# A minibinder against an AraC/XylS-type helix-turn-helix protein

The binder covers a largely helical surface on an HTH araC/xylS-type domain-containing protein from Paenibacillus xylanivorans. Leucine, phenylalanine, tyrosine and methionine side chains make much of this surface hydrophobic, with serines, threonines and acidic residues among them. The binder is a chain of 79 residues forming three helices.

Target sequence: MQYYIRDHYPEPNLSLELVSNSAGLSSSYLGKLFKGSTGQSFSEYLNHTRLEMARELLLTTKDTAAKISETVGMYNITYFSTLFKKKYGASPSAYREQASIRGVEDDLFNGNQKSEGIGDNAD

Starting binder: MSSERTERFLRKIRRLREKIEQAKTPEDRERYIAEIMMAILPYVMRPPPDHPKVQRIRKRFIREVKKKVLKFLEEEAKE

The two are predicted to dock like this:
Amino acid sequence: MQYYIRDHYPEPNLSLELVSNSAGLSSSYLGKLFKGSTGQSFSEYLNHTRLEMARELLLTTKDTAAKISETVGMYNITYFSTLFKKKYGASPSAYREQASIRGVEDDLFNGNQKSEGIGDNAD
Amino acid sequence: MSSERTERFLRKIRRLREKIEQAKTPEDRERYIAEIMMAILPYVMRPPPDHPKVQRIRKRFIREVKKKVLKFLEEEAKE
């Protein structure tokens, strides 16, 4: 019951799943709606956008990759991690770790008044 | 966010599902599916509401997809 109330009350996510199952909303129908693009343009738009939101959540929250993937609508964590690594060059956890290291380096540069002016992180 | 708004949305989706089931042509069926897609698209992703940058990314996607769906529907009507 809590899943129904949560999905229904502020965001009708349950309605999305019901409609998708009932209306036959599949990648093939969505691909037909996007004629003139690549054959996977809607799926690519959707997944790229989900990954972009996931990146922001990785950098601004402490949530696990599994929770973030669910939040952005990707319920298969293995698939999410694979696509994330393909797009950003590192797994979600590694990406977060790399960004944390860059944040420390930026703090050191700011404290030094950026006398070099290089701007790139030299790991 | 009112329960009346939610009920109106669910009633709209239910009507469109009935139209899909009763559609006489494949073209009408595709149009009703596109209408459902435009109606549910804002709910495809559910990021936390207190992340403005994440919400802007979501809104940009919704706007671009709605634009493409409307263009598709206009082109189908000409054919």
């Amino acid at each position: 019951m809590q899943y129904y109330i949560r999905d229904h009350y502020p965001e009708p996510n349950l309605s999305l799943e019901l409609v998708s199952n009932s209306a036959g909303l599949s990648s093939s129908y969505l691909g037909k709606l996007f004629k003139g693009s690549t054959g996977q343009s809607f799926s690519e738009y959707l997944n790229h956008t989900r990954l972009e939101m996931a990146r922001e959540l990785l950098l601004t929250t402490k949530d696990t990759a599994a929770k973030i993937s669910e939040t952005v609508g990707m319920y298969n964590i293995t698939y999410f991690s694979t696509l994330f690594k393909k797009k950003y060059g590192a797994s979600p956890s590694a990406y977060r770790e790399q960004a944390s290291i860059r944040g420390v380096e930026d703090d050191l540069f700011n404290g030094n008044q950026k006398s070099e002016g290089i701007g790139d992180n030299a790991d | 966010m009112s329960s009346e708004r939610t009920e109106r949305f669910l009633r709209k989706i239910r009507r469109l599902r009935e139209k899909i089931e009763q559609a006489k042509t494949p073209e009408d069926r595709e149009r009703y599916i596109a209408e459902i897609m435009m109606a549910i698209l804002p709910y495809v992703m559910r990021p936390p509401p207190d992340h403005p940058k994440v919400q802007r990314i979501r809104k940009r996607f919704i706007r671009e997809v709605k634009k493409k769906v409307l263009k598709f529907l206009e082109e189908e009507a000409k054919e």

All structures and outcomes described here are computed predictions, and none has been measured. Each mutant is made from and compared with the template, meaning the best design so far, and a change is carried forward only when its mutant becomes the template.

1. Binder Phe61 to Ala, in helix 3, greatly improves predicted binding. The phenylalanine lies against target Phe42, Tyr45, Leu46 and Thr49; alanine keeps Tyr45 and Thr49 and adds a backbone hydrogen bond with Tyr45. The pose shifts, bringing binder Phe9 onto target Val19, while binder Ile13 takes over from Arg17 at target Ser22 and from Ile20 at target Ala23. Removing the ring probably lets the whole binder settle differently. This mutant becomes the template.

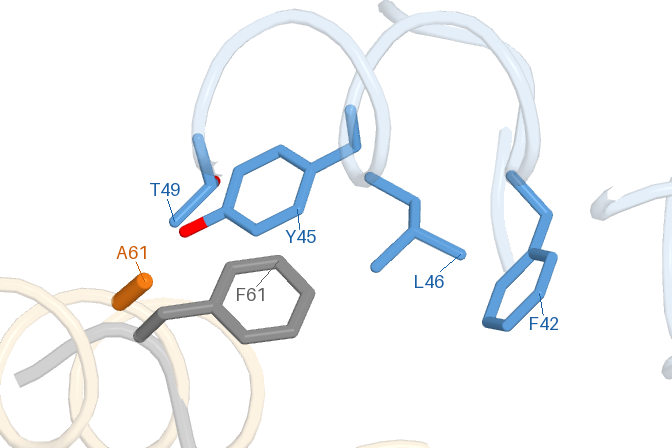
Binder Phe61 to Ala, with the old side chain gray, the new one orange, and target Phe42, Tyr45, Leu46 and Thr49 blue. Throughout, dashed lines are the polar contacts of just the one model drawn; the text follows the consensus of the predictions, so the two can differ.

2. Binder Arg17 to Ile, in helix 1, sends computed binding sharply down. Either side chain touches target Ala23, but neighbouring binder Ile13 loses target Ser22 and Ala23. A branched hydrophobic residue here may disturb how the helix rests on the target.

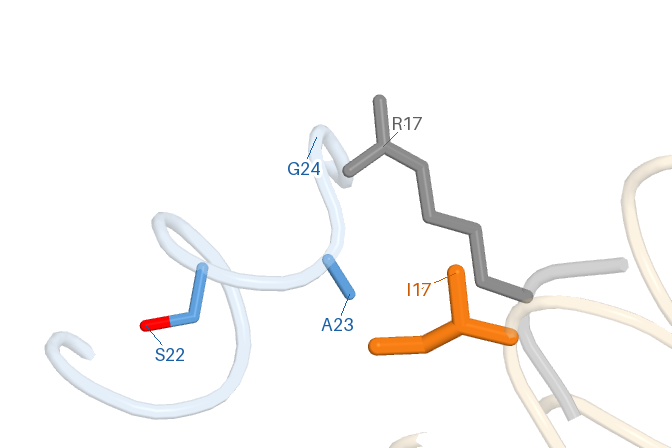
Binder Arg17 to Ile, beside target Ser22, Ala23 and Gly24.

3. Binder Glu30 to Val, in helix 2, leaves predicted binding essentially unchanged. The glutamate only grazes target Tyr29 and valine makes no lasting contact, so there seems little to lose.

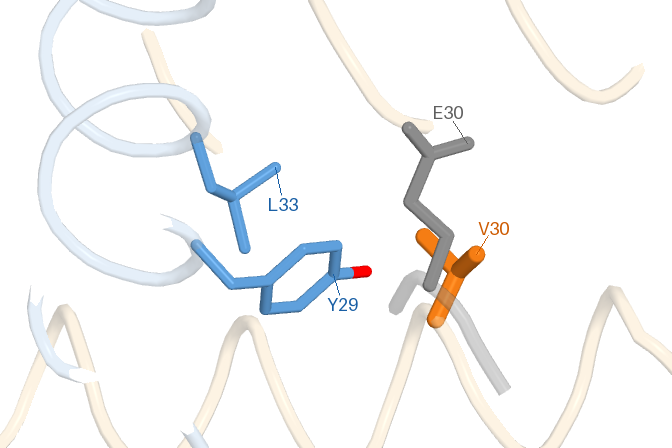
Binder Glu30 to Val, with target Tyr29 and Leu33.

4. With binder Ala61 to Leu, the mutant ranks far lower. Alanine sits against target Tyr45 and Thr49, whereas the leucine mutant cannot be placed reliably on the target. Since phenylalanine also fares much worse than alanine, the likely problem is bulk.

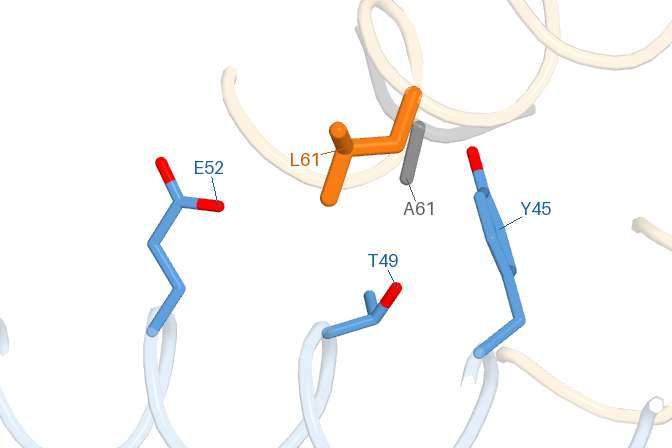
Binder Ala61 to Leu, with target Tyr45, Thr49 and Glu52.

5. Binder Lys68 to Leu, in helix 3, makes the modelled interaction much weaker. Lysine lies against target Thr38, but the mutant has no dependable pose from which to read contacts. A flexible chain with a charged tip may suit this polar spot better than a hydrophobic branch.

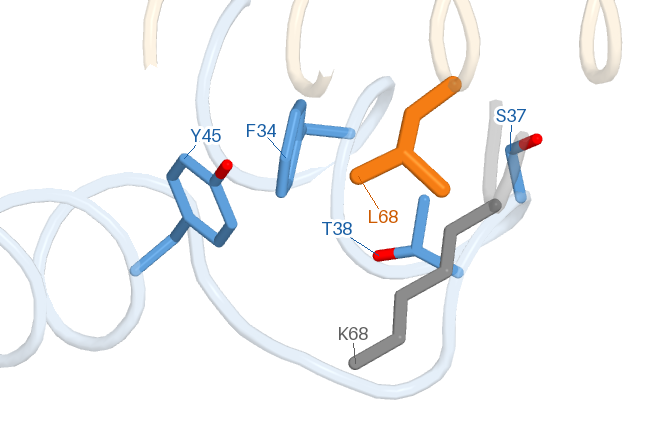
Binder Lys68 to Leu, with target Phe34, Ser37, Thr38 and Tyr45.

6. After binder Phe72 to Tyr, in helix 3, computed binding stays about level. Both rings cover target Leu33, Gly36 and Ser37, so the added hydroxyl appears to be accommodated without benefit.

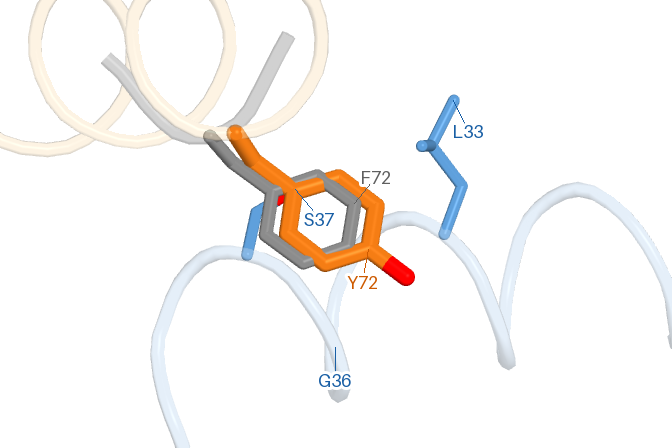
Binder Phe72 to Tyr, beside target Leu33, Gly36 and Ser37.

7. Binder Val54 to Phe, in helix 3, greatly reduces predicted binding. Valine fits against target Met53, Glu56 and Leu57, and the ring loses Glu56. Contacts rearrange elsewhere too: target Phe42 gains binder Val44 but loses binder Ile40 and Leu41. The ring is probably too large to fit without displacing other parts of the binder.

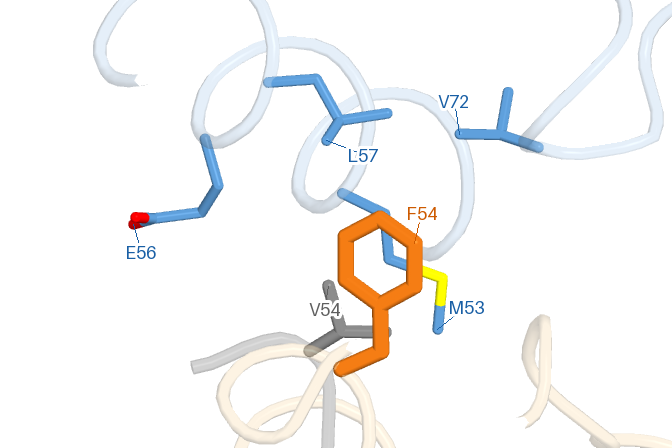
Binder Val54 to Phe, with the old binder laid onto the new pose, near target Met53, Glu56, Leu57 and Val72.

8. With binder His51 to Ser, in the loop before helix 3, the modelled interface deteriorates markedly. Histidine rests on target Leu57, while serine keeps no steady contact, presumably because it is too short to reach.

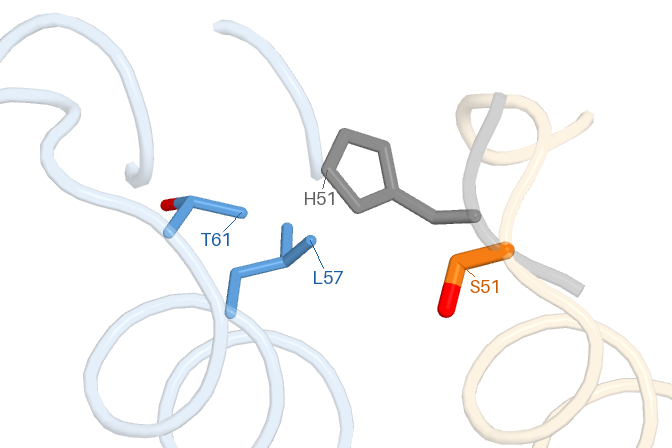
Binder His51 to Ser, with target Leu57 and Thr61.

9. Binder Leu41 to Met, in helix 2, improves predicted binding. Leucine touches only target Phe42, whereas methionine also reaches Tyr45 and Leu46. Its longer, unbranched chain seems better able to follow this hydrophobic patch. Elsewhere, binder Val44 gains target Phe42, and binder Arg46 meets target Gly73 and hydrogen bonds to Tyr75, although binder Met45 loses target Thr49. This mutant, carrying Ala61 and Met41, becomes the template.

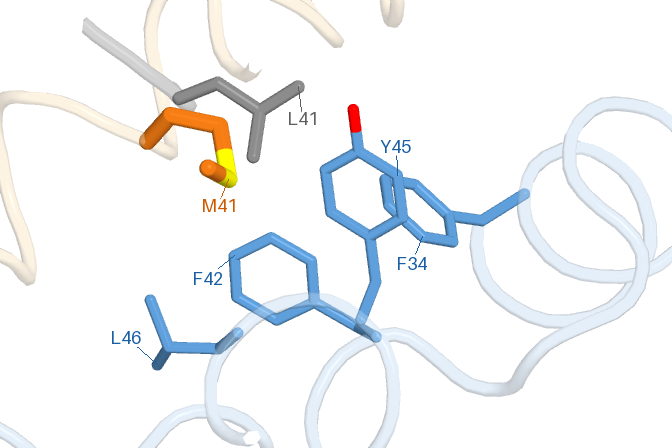
Binder Leu41 to Met, among target Phe34, Phe42, Tyr45 and Leu46.

10. Binder Val44 to Ala, in helix 2, ranks about the same as the template. Alanine keeps target Phe42, gives up Leu46 and gains a backbone hydrogen bond with target Arg50. Binder Arg46 and Pro47 also settle against target Tyr75 and Tyr9, respectively, so gains may offset the loss.

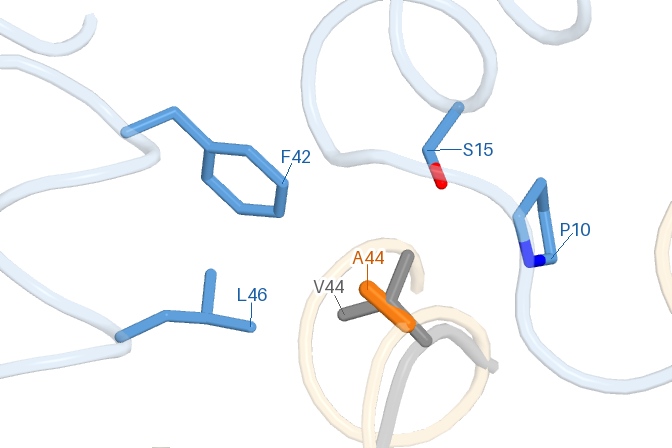
Binder Val44 to Ala, with target Pro10, Ser15, Phe42 and Leu46.

11. With binder Arg17 to Ser, predicted binding is about unchanged. Serine still touches target Ala23 and hydrogen bonds to its backbone, while binder Ile13 keeps its contacts and adds target Val19. Set beside the isoleucine result, this suggests that polarity matters here more than length or charge.

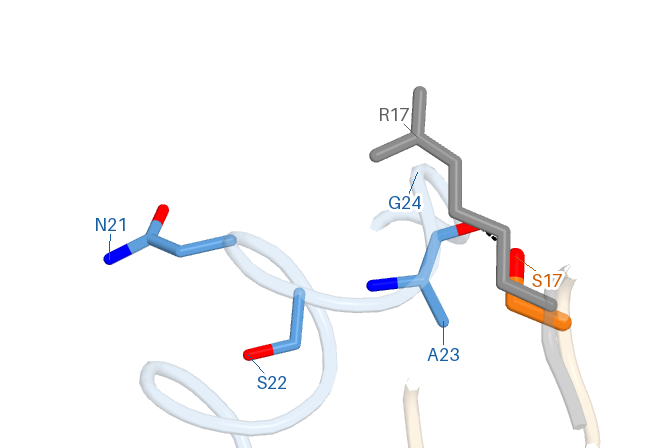
Binder Arg17 to Ser, beside target Asn21, Ser22, Ala23 and Gly24.

12. Binder Val54 to Leu makes the modelled interaction much weaker. Leucine meets the same target residues, Met53, Glu56 and Leu57, so local contacts do not explain the drop. Farther away, some contacts form, but binder Val44, Arg46 and Pro49 lose target Phe42, Gly73 and Thr71, respectively. As with phenylalanine, extra volume may unsettle the fit.

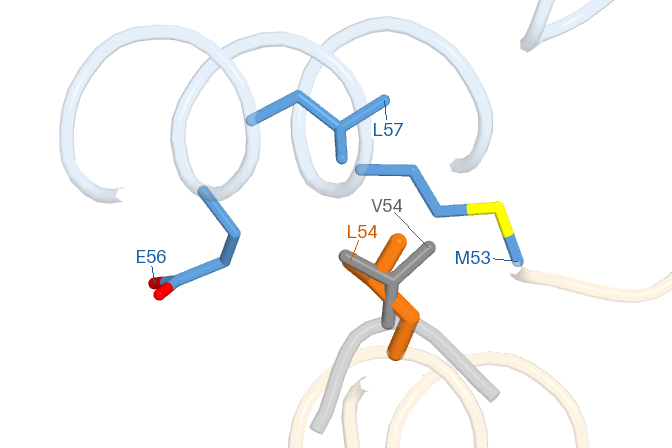
Binder Val54 to Leu, against target Met53, Glu56 and Leu57.

13. After binder Tyr43 to His, in helix 2, computed binding goes down steeply. Tyrosine lies against target Pro10, and histidine finds no stable partner. Binder Arg46, His51 and Arg58 also shed contacts. Aromatic faces pair well with proline rings, and the smaller, more polar histidine is probably a poor substitute.

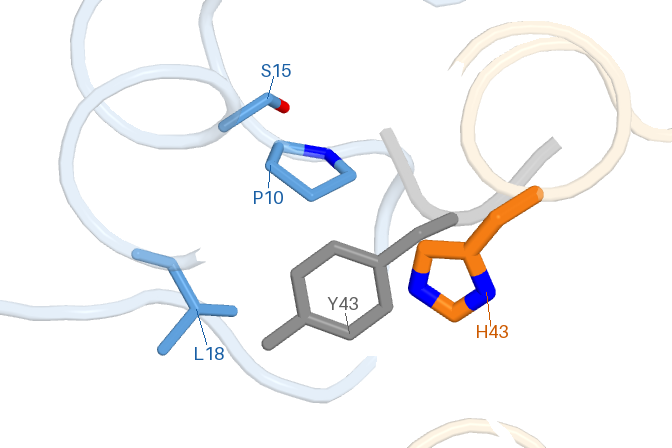
Binder Tyr43 to His, with target Pro10, Ser15 and Leu18.

14. Binder Lys68 to Ala greatly reduces predicted binding. In this template lysine spans target Ser37 and Thr38, while alanine touches target Phe34 instead. Binder Glu64 gains a hydrogen bond to target Tyr45, but the salt bridge from binder Lys53 to target Glu56 disappears. With leucine also faring badly, lysine's reach or charge seems to matter.

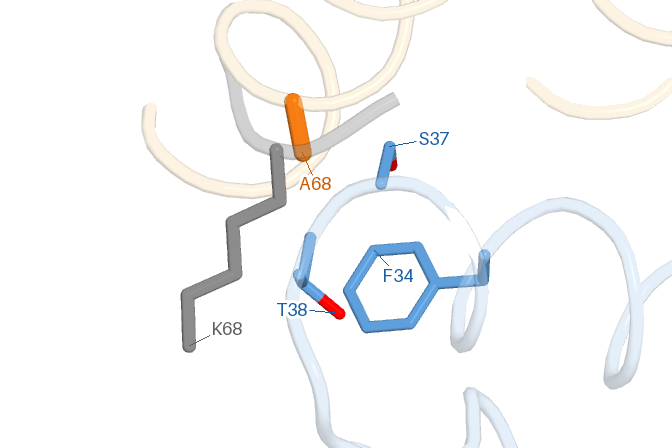
Binder Lys68 to Ala, near target Phe34, Ser37 and Thr38.

15. With binder His51 to Trp, the modelled interface deteriorates severely. Histidine now touches target Glu56 and Leu57 and hydrogen bonds to Thr60. Tryptophan keeps Leu57 and reaches target Thr61 and Thr71, but that hydrogen bond is lost, as is the one from binder Arg46 to target Tyr75. A broader ring apparently cannot make up for these polar links.

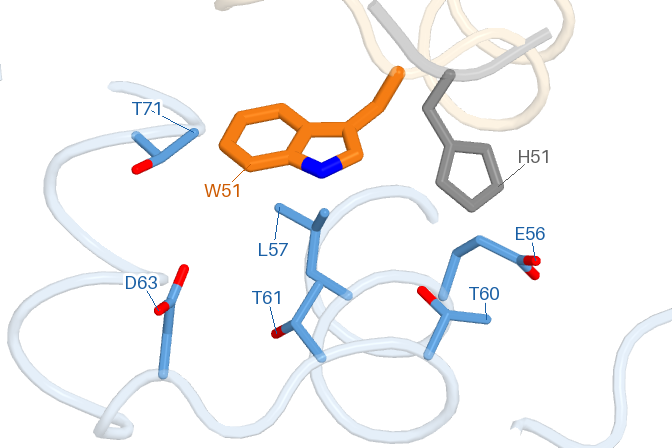
Binder His51 to Trp, with target Glu56, Leu57, Thr60, Thr61 and Thr71.

16. Binder His51 to Tyr ranks lower. Tyrosine touches target Leu57 and Thr61 but lacks the Glu56 contact and the hydrogen bond to Thr60. Histidine's compact ring seems to offer a geometry that neither serine nor the larger aromatics reproduce.

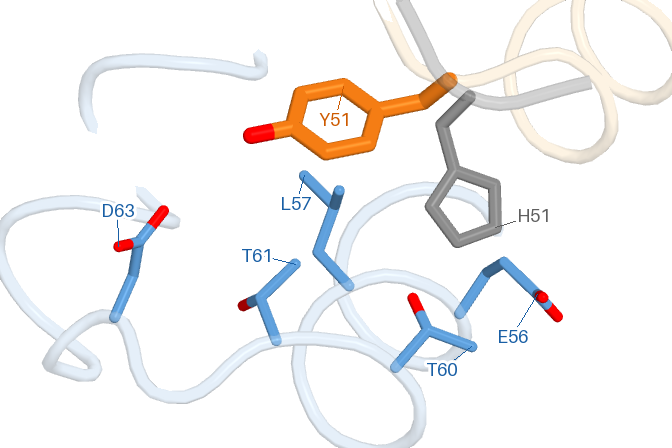
Binder His51 to Tyr, with target Glu56, Leu57, Thr60 and Thr61.

17. Binder Arg17 to Phe drives computed binding far down. The ring keeps target Ala23 and adds Leu25, yet binder Ile13 leaves target Ser22 and Ala23 for Val19. Isoleucine at position 17 costs Ile13 the same contacts, which suggests that hydrophobic residues here disturb the seating of helix 1.

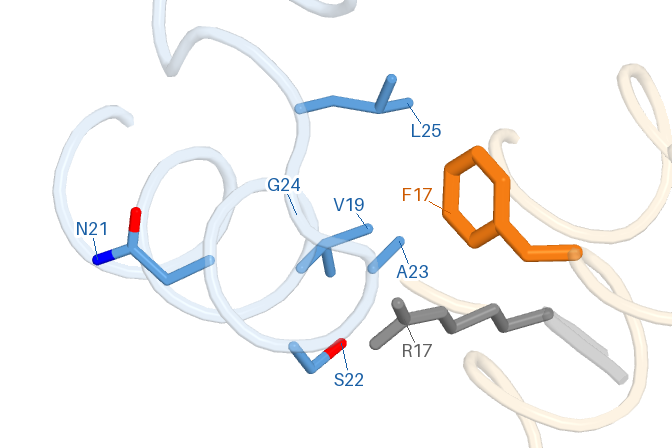
Binder Arg17 to Phe, near target Val19, Ser22, Ala23 and Leu25.

18. Binder Met1 to Lys leaves the modelled interaction about as strong as before. Neither residue holds a contact with the target. The salt bridge between binder Lys53 and target Glu56 is lost, hinting that it is dispensable.

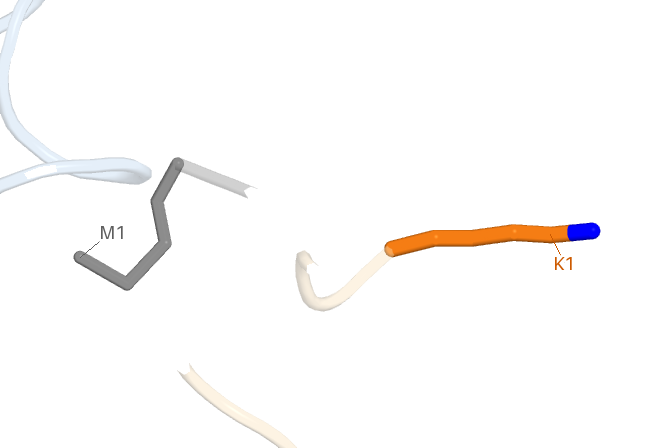
Binder Met1 to Lys, with the old binder laid onto the new pose and no target residue near enough to draw.

The best design is mutant 9, which combines Phe61 to Ala with Leu41 to Met. It ranks far higher than the starting binder, and its interface is predicted with confidence.

Final binder: MSSERTERFLRKIRRLREKIEQAKTPEDRERYIAEIMMAIMPYVMRPPPDHPKVQRIRKRAIREVKKKVLKFLEEEAKE

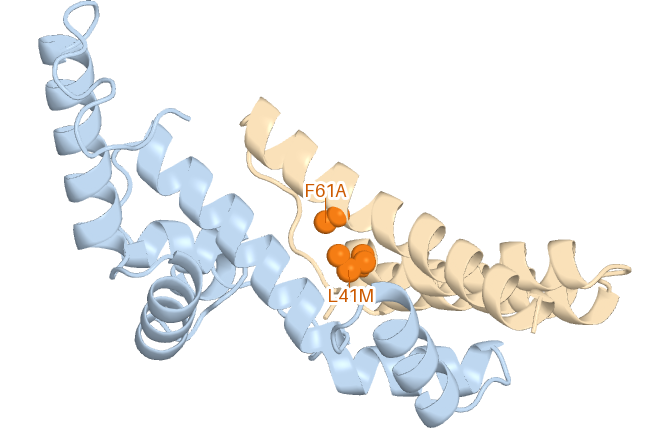
The final complex, with the target pale blue, the binder pale orange, and the changed binder side chains, Met41 and Ala61, as orange spheres.

The predictions favor a binder that covers target Phe42, Tyr45 and Leu46 without crowding them, using a flexible methionine at binder position 41 and a small alanine at 61. Binder Met37, Ile40, Met45 and Val65 extend the hydrophobic cover, though their roles are untested. Binder position 44 accepts valine or alanine, and 72 accepts phenylalanine or tyrosine.

Around this centre, the predictions favor binder Val54 against target Met53 and Leu57, binder His51 within reach of target Leu57 and Thr60, binder Tyr43 over target Pro10, and binder Lys68 along target Ser37 and Thr38. Binder position 17 does best with a polar residue, arginine or serine, while the changes tried at 1 and 30 make little difference. The binder changes to avoid are added bulk at 54 or 61, hydrophobic replacements at 17 or 68, histidine at 43, and either serine or a larger ring at 51.